Researcher: The target is a bacteroidota HicB family antitoxin of a type II toxin-antitoxin system: MRKLRAIISKGPEDYGAWIEKFPGVYGAGETVAEAKKNLKEGLKLYVKHNEVPDWLKNKEYVVIYKYDSQSFLNYFKGIFTNAALERLSGINQRQINHYATGRKKPRPEQLKKLEIGIHKLAGELLAVEL

The starting nanobody, numbered sequentially like the target, is: QVQLVESGGGLVQAGGSLRLSCGASGTISLFENLGWYRQASGKQRELVASIDDDWIIDYADSVKGRFTISRDNAKNTVYLQMNSLKPEDTAVYYCKAREAAGVDASAYWGQGTQVTVSS

Structure prediction before any mutation:
Amino acid sequence: MRKLRAIISKGPEDYGAWIEKFPGVYGAGETVAEAKKNLKEGLKLYVKHNEVPDWLKNKEYVVIYKYDSQSFLNYFKGIFTNAALERLSGINQRQINHYATGRKKPRPEQLKKLEIGIHKLAGELLAVEL
Amino acid sequence: QVQLVESGGGLVQAGGSLRLSCGASGTISLFENLGWYRQASGKQRELVASIDDDWIIDYADSVKGRFTISRDNAKNTVYLQMNSLKPEDTAVYYCKAREAAGVDASAYWGQGTQVTVSS
């Protein structure tokens, strides 16, 4: 299955989403969810008005979302408290709050701590039976 | 493990209608994308219609206005209403579901149902 990498980033006034290989395919929104929905509409329009490979026309792909830290933290607001994110990543809550508000941008190693933490949790959740 | 079972195919005269159903063993509200594909003899499989988890619907140009995709989450079923059928619509029709399971989401296919449209 082919992977399309979509970039989600917080701009000055709203969130933007675009396909890395197709930068003319763009979605914007006041929320990350709205930006992602508008990106999907933009891709549909692109496919209809351009000559594209069969795999793109037939939706033989998955979209991989790469978030900046602010977009990630705001999209998952209400699922993760800052305390939970500290427990998962080792990054203190004050720094997580600065990342969520955009007051600070994390270095690559801080982003990796967040990613490792959430991936470890995802693995544990898959092992849960109820 | 999700299993998909298509039904509703058959032989119909041009201008007629058929309704395809795809029943799922899993909960379809958890799928990121649900779709119908078809493969005519000697041709590549092509997308006919899809509906995603934001209810964004996409149709192939050749079926737009004649076919309607819908989903019924309570019955765990996706439908394809096919009206004004043409001989060119003759194909094996496949149901496909893709889970919202992150980076390595799985796709599941039904075994297919034959639709034959006679002149």
């Amino acid at each position: 299955m082919r992977k399309l990498r979509a970039i989600i980033s917080k701009g000055p006034e709203d969130y933007g989403a675009w396909i890395e290989k197709f930068p003319g395919v763009y979605g914007a929104g006041e929320t990350v969810a709205e930006a992602k929905k508008n990106l999907k509409e933009g891709l549909k329009l692109y496919v209809k008005h351009n000559e594209v490979p069969d795999w793109l026309k037939n939706k033989e792909y998955v979209v991989i979302y790469k978030y900046d830290s602010q977009s990630f933290l705001n999209y998952f607001k209400g699922i993760f408290t800052n305390a939970a994110l500290e427990r998962l990543s080792g990054i203190n809550q004050r720094q997580i709050n600065h990342y969520a508000t955009g007051r600070k941008k994390p270095r690559p190693e801080q982003l990796k701590k967040l990613e490792i933490g959430i991936h470890k949790l995802a693995g544990e959740l898959l092992a849960v039976e109820l | 493990q999700v299993q998909l079972v298509e039904s509703g195919g058959g032989l119909v005269q041009a201008g007629g209608s058929l309704r395809l159903s795809c029943g799922a063993s899993g909960t379809i509200s958890l799928f990121e994308n649900l779709g119908w594909y078809r493969q005519a003899s000697g041709k590549q499989r092509e997308l006919v219609a899809s509906i995603d988890d934001d209810w964004i619907i996409d149709y192939a140009d050749s079926v737009k206005g004649r076919f309607t995709i819908s989903r019924d989450n309570a019955k765990n079923t996706v439908y394809l209403q096919m009206n004004s059928l043409k001989p060119e619509d003759t194909a094996v029709y496949y149901c496909k579901a893709r889970e919202a399971a992150g980076v390595d989401a799985s796709a599941y296919w039904g075994q297919g149902t034959q639709v034959t449209v006679s002149s």

Modeller: All structures and outcomes here are computed by a structural model, so they are plausible but have not been measured.

Researcher: The first variant makes two changes in the binder's CDR2, D53S and D58M. D53 forms a salt bridge with target K40, while D58 lies against target K44 and K59 and pairs with K48 and K59. What happens?

Modeller: The pair is predicted to weaken binding greatly, and no reliable bound arrangement emerges. Removing two negative charges from a lysine-rich contact is a likely cause, though their effects can't be separated.

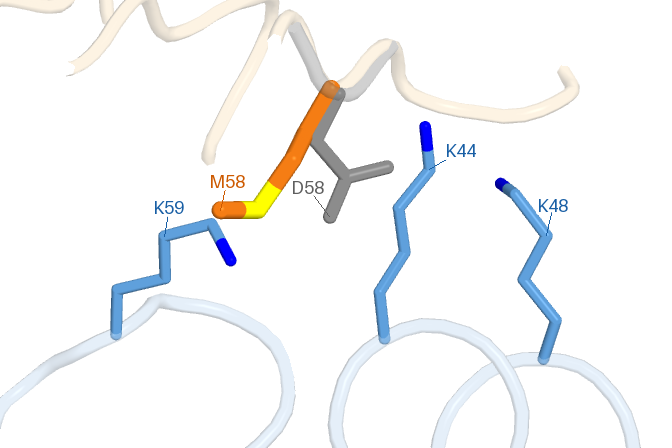
D58M near target K44, K48 and K59, laid onto the earlier design's pose, with the old side chain gray, the new one orange and target residues blue. Here and below, any dashes link polar atoms that lie close in one sampled model; a bond that most other predictions lack is treated as absent in the text.

Researcher: What about D58W alone, replacing the aspartate among target K44, K48 and K59?

Modeller: That is computed to be strongly unfavorable, and the binder's placement becomes uncertain. Tryptophan can lie along a lysine's hydrocarbon stem, but it cannot replace the salt bridges and may be too bulky here.

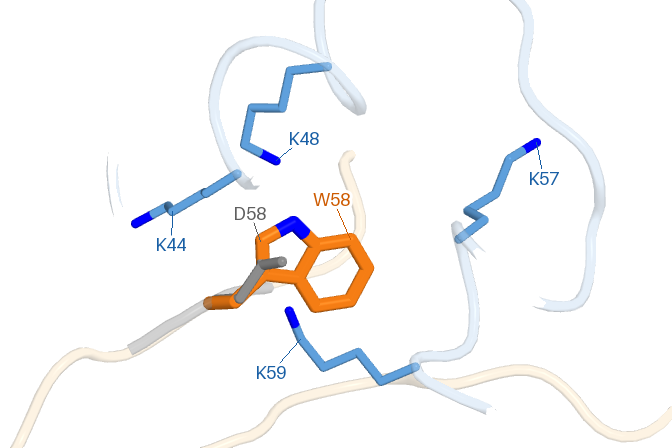
D58W overlaid on the earlier pose, with target K44, K48, K57 and K59.

Researcher: Take S50K with I56W, both in CDR2. S50 rests against target K59, and I56 against target K40 and E41.

Modeller: Together they are predicted to be highly deleterious, with no dependable model of the complex. The new lysine may repel target K59, and the tryptophan may crowd the helix bearing K40. Either could be responsible.

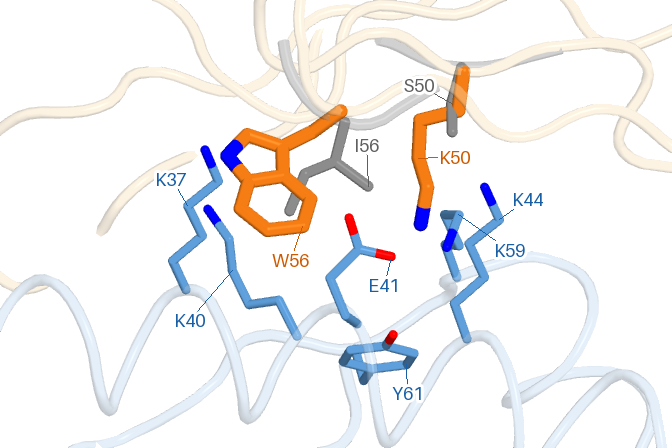
I56W and S50K on the earlier pose, with target K37, K40, E41, K44, K59 and Y61.

Researcher: And D54E with V103D? In CDR2, D54 touches target K40 and forms a salt bridge with it. V103, in CDR3, has no consistent contact.

Modeller: This variant is predicted to weaken binding, and its docking is unclear. Glutamate keeps the charge but reaches farther, while V103D adds a charge to CDR3. The contacts don't reveal which matters.

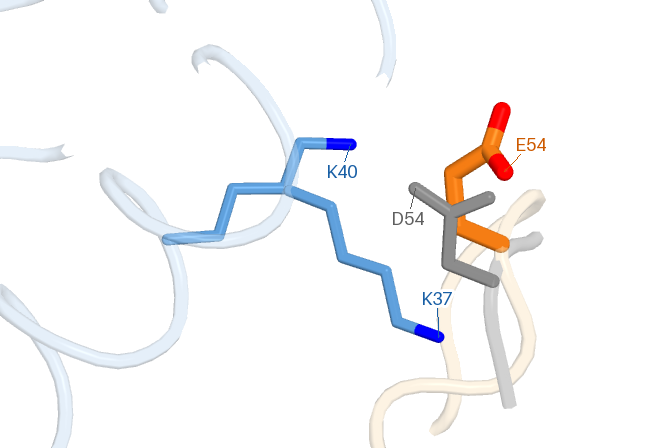
D54E with target K37 and K40.

Researcher: How do D52S and D58S fare? In CDR2, D52 pairs with target K40, and D58 with target K48 and K59.

Modeller: They are computed to be very unfavorable, leaving no trustworthy pose. Serine is small and polar, so crowding is unlikely. The loss of charge pairing is the more natural explanation.

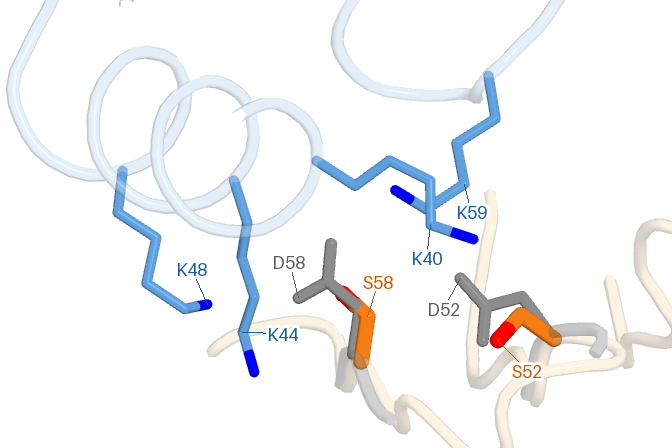
D58S and D52S superimposed on the earlier pose, with target K40, K44, K48 and K59.

Researcher: What if the serine against target K59 becomes proline, S50P?

Modeller: A large weakening of binding is predicted, and the model can't place the binder with confidence. Proline lacks a backbone NH and restricts the chain's shape, so it may distort the strand leading into the CDR2 loop.

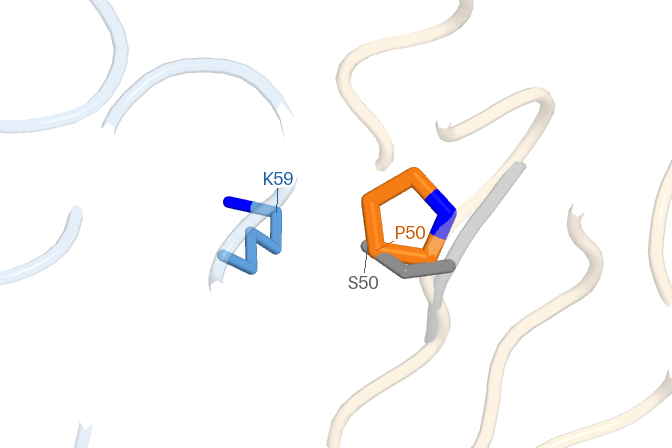
S50P set on the earlier pose, beside target K59.

Researcher: Consider I56V, which takes one carbon off the side chain lying against target K40 and E41.

Modeller: It is predicted to be strongly deleterious, with no well-defined complex. That is a lot for so small a change, and the contacts don't explain it. The starting interface may have little margin for lost packing.

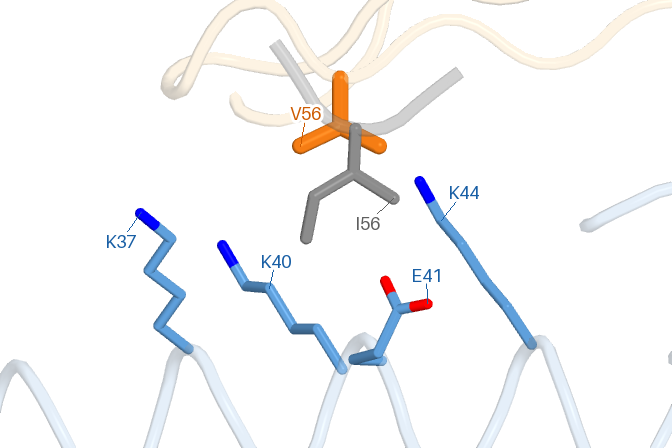
I56V with target K37, K40, E41 and K44.

Researcher: In CDR3, what do R98N and E99I do? R98 hydrogen-bonds to the backbone of target Y61, and E99 has no lasting contact.

Modeller: They are predicted to strengthen binding greatly, and this variant becomes the incumbent. N98 hydrogen-bonds to the backbone of target K59 and Y61 and rests against M1, while I99 only grazes target V62. Other binder residues join in: K96 bonds to the backbone of target K59, A100 meets V62, and the backbone of V103 bonds to K3. The shorter residue at 98 may let CDR3 settle closer to the target's strands, but the credit belongs to the pair.

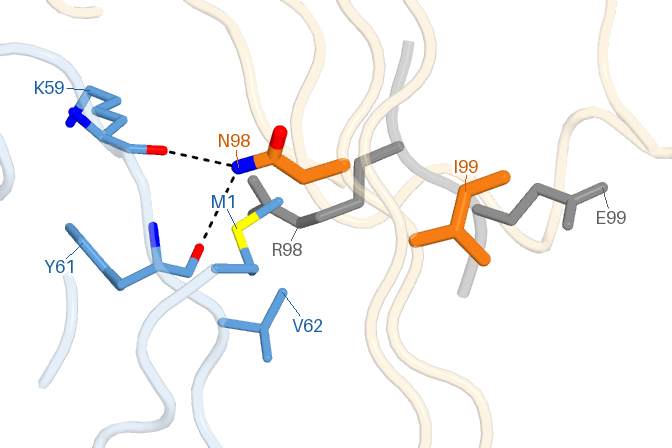
R98N and E99I with target M1, K59, Y61 and V62.

Researcher: On that incumbent, what about N33L in CDR1, where the asparagine just brushes target K59?

Modeller: It is predicted to be neutral, so it isn't kept. L33 sits more fully against target K59, but binder K96 and N98 lose their hydrogen bonds to the target backbone. The gain and loss may cancel.

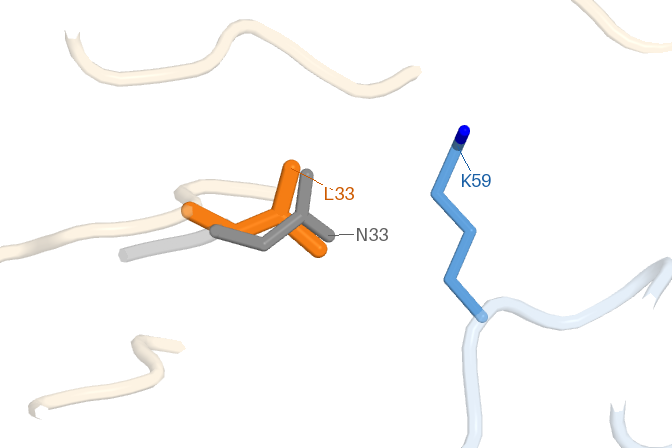
N33L beside target K59.

Researcher: Try S50E with I56F. S50 contacts target K59, and I56 now lies against target K37, K40 and E41.

Modeller: The combination is computed to be highly unfavorable, without a credible pose. A glutamate might be expected to suit K59, but one or both larger side chains may not fit.

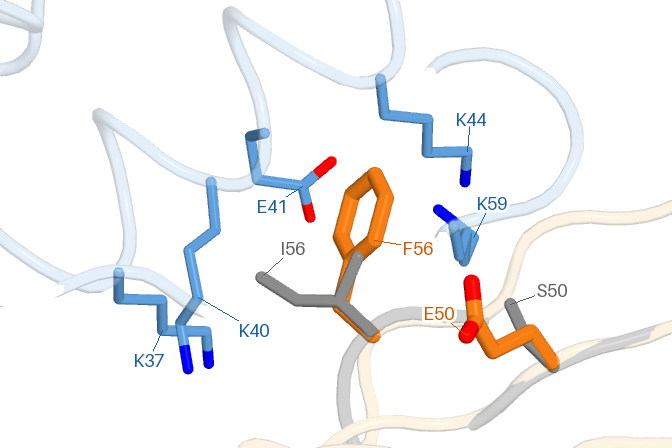
I56F and S50E laid onto the earlier pose, with target K37, K40, E41, K44 and K59.

Researcher: And S50R alone, at that same contact with target K59?

Modeller: Binding is predicted to weaken sharply, and the arrangement is again uncertain. Arginine brings bulk and a like charge next to that lysine. Variants with lysine, proline, glutamate and arginine here all fare badly, which suggests a need for a small residue that leaves the backbone undisturbed.

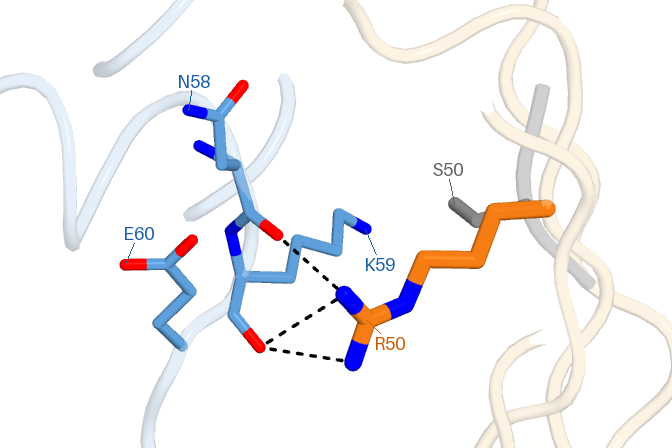
S50R with target N58, K59 and E60.

Researcher: What does E32Q do? This CDR1 glutamate has only glancing contact with target V62 and V63.

Modeller: It is predicted to be beneficial and joins the incumbent. Q32 rests against both valines and hydrogen-bonds to the backbone of V63. Glutamine is about the same size, but its neutral amide can donate a hydrogen bond and is probably easier to bury beside a hydrophobic strand.

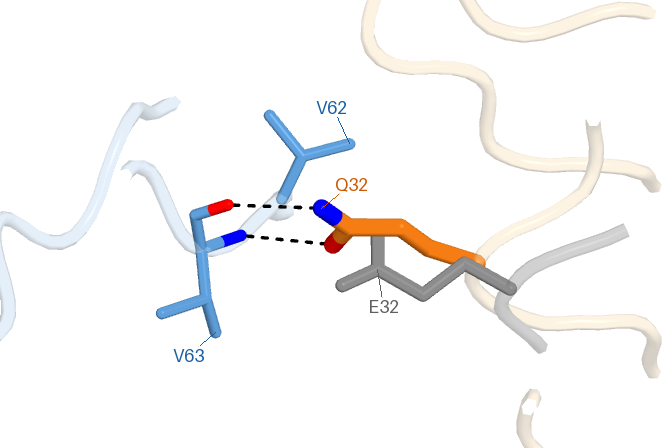
E32Q with target V62 and V63.

Researcher: How does I56V behave in this background, with I56 against target K37, K40 and E41?

Modeller: This time it is predicted to be neutral, and the incumbent stands. V56 reaches the same three residues, although binder D54 no longer packs against target K40. Perhaps the added CDR1 and CDR3 contacts let the interface tolerate a trim that the starting design could not.

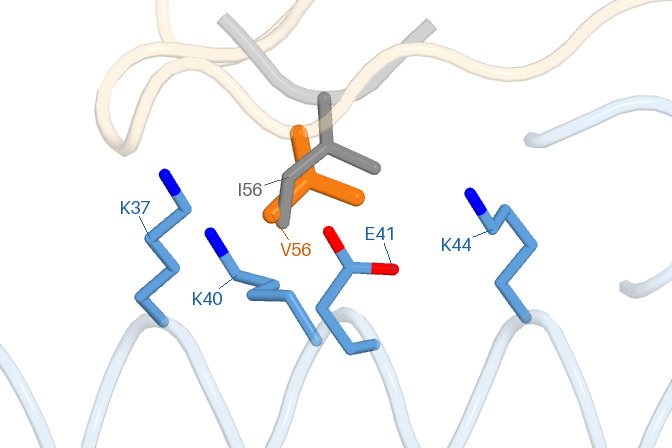
I56V alongside target K37, K40, E41 and K44.

Researcher: Now combine N33L, D54F, I56V and A100L. N33 skims target K59, and D54 touches K37 and K40, with a salt bridge to the latter. I56 meets target K37, K40 and E41, and A100 in CDR3 meets V62.

Modeller: The set is computed to be favorable, and all four changes carry forward. F54 gives up the salt bridge and lies on target A33, K36 and K37. L100 covers target I64 as well as V62, L33 presses against K59, and V56 keeps the isoleucine's partners. N33L and I56V were each neutral alone, so the wider hydrophobic contact at 54 and 100 is a plausible source of the gain, though neither change is isolated.

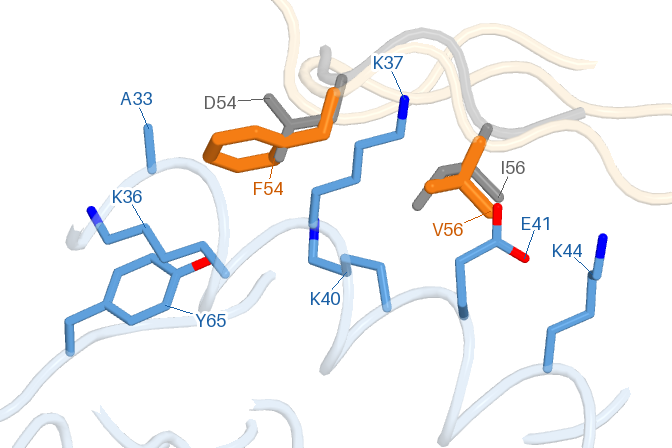
D54F and I56V with target A33, K36, K37, K40, E41, K44 and Y65.

Researcher: What about L33V and D53Y? L33 lies against target K59, and D53 has its salt bridge with target K40.

Modeller: They are predicted to be markedly deleterious. V33 scarcely reaches K59, and Y53 finds no steady partner. Since asparagine at 33 was tolerated with similarly light contact, I suspect the lost salt bridge matters more, but this pair can't establish that.

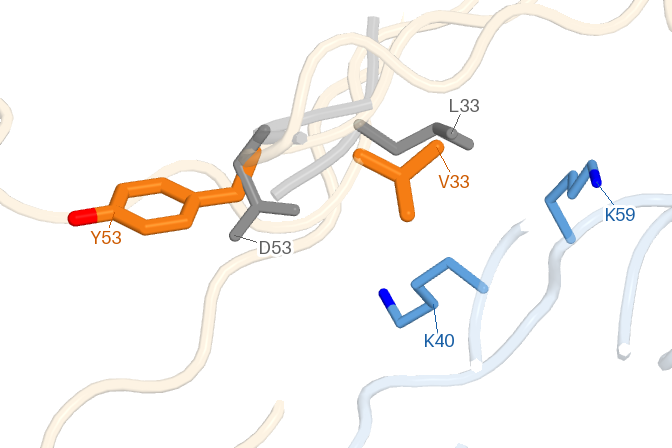
L33V and D53Y with target K40 and K59.

Researcher: And S106A, where the CDR3 serine only grazes target M1?

Modeller: Predicted binding is essentially unchanged, so serine stays. Alanine makes the same faint contact, suggesting that the hydroxyl contributes little.

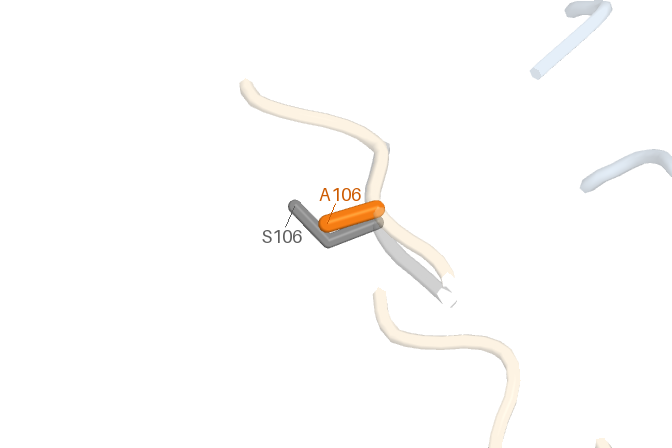
S106A, with no target residue close enough to be drawn.

Researcher: Take Q32I, D53W, L100F and A107W together. Q32 contacts target V62 and bonds to the V63 backbone, and D53 pairs with K40. L100 covers target V62 and I64, while A107 in CDR3 brushes M1.

Modeller: This is predicted to weaken binding severely, and no convincing complex results. It removes an amide and a charge that both had partners and adds three aromatic side chains. Lost polar contacts or crowding could each explain it.

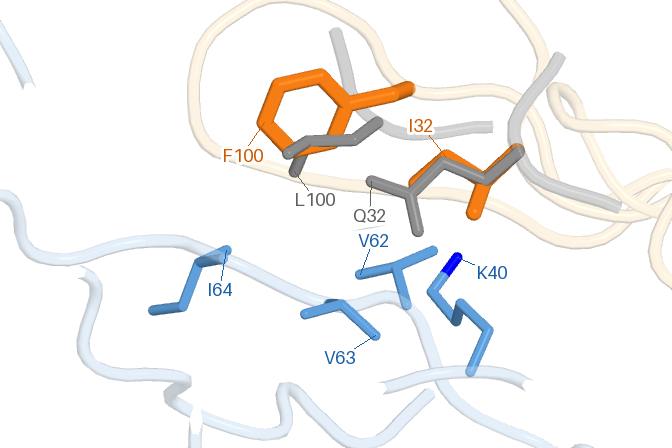
L100F and Q32I overlaid on the earlier pose, with target K40, V62, V63 and I64.

Researcher: What of D58L, K96T, N98D and I99L? D58 lies against target K44 and K59 and pairs with K59. In CDR3, K96 bonds to the target's K59 backbone, N98 bonds to the K59 and Y61 backbone and touches M1, and I99 grazes V62.

Modeller: The group is computed to be strongly unfavorable, with the binder's position unresolved. Leucine can't form a salt bridge, threonine lacks lysine's reach, and aspartate can't donate hydrogen bonds as asparagine does. Several contacts around target K59 are probably lost at once.

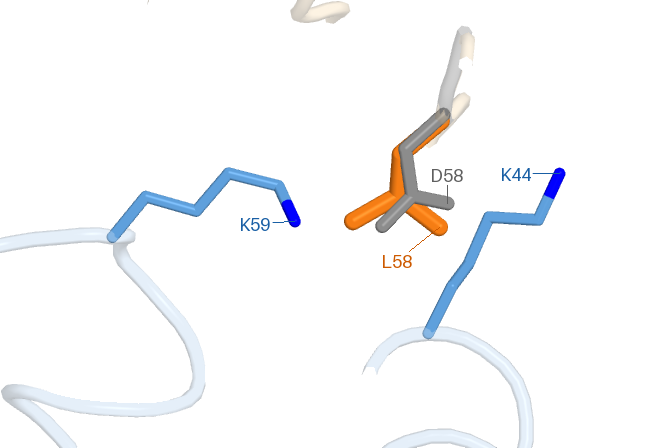
D58L placed on the earlier pose, with target K44 and K59.

Researcher: Which design comes out best overall?

Modeller: The one carrying E32Q, N33L, D54F, I56V, R98N, E99I and A100L. It is predicted to bind far more strongly than the start, with a confidently modelled interface. Its sequence is: QVQLVESGGGLVQAGGSLRLSCGASGTISLFQLLGWYRQASGKQRELVASIDDFWVIDYADSVKGRFTISRDNAKNTVYLQMNSLKPEDTAVYYCKANILAGVDASAYWGQGTQVTVSS

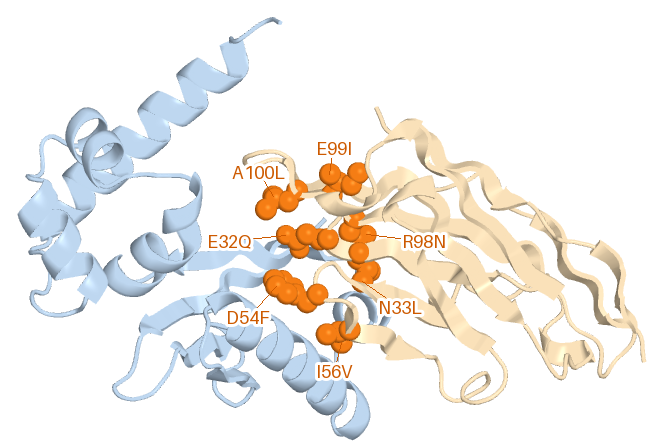
The final complex, with the target pale blue, the binder pale orange and side chains that differ from the start as orange spheres.

Researcher: So what does this target want from a binder?

Modeller: The predictions favor acidic residues facing its lysines: binder D52 and D53 against target K40, and D58 against K59. Every variant replacing one of these fares much worse, though only D58 is changed alone. Not every acid is needed, since the best design has phenylalanine at 54, lying along the target helix at A33, K36 and K37.

Along target K59 to I64, they favor hydrogen bonds to the backbone, supplied by the neutral amides of binder Q32 and N98 and by K96, with leucine at 100 covering target V62 and I64. Framework Y37 adds a bond to the backbone of target N58.

They also favor serine at binder position 50 and a branched aliphatic residue at 56, where valine is tolerated only in the improved designs. They argue against bulk or proline at 50, tryptophan at 58, and combinations that put aromatics at 53 or 56 or strip away the polar contacts around target K59.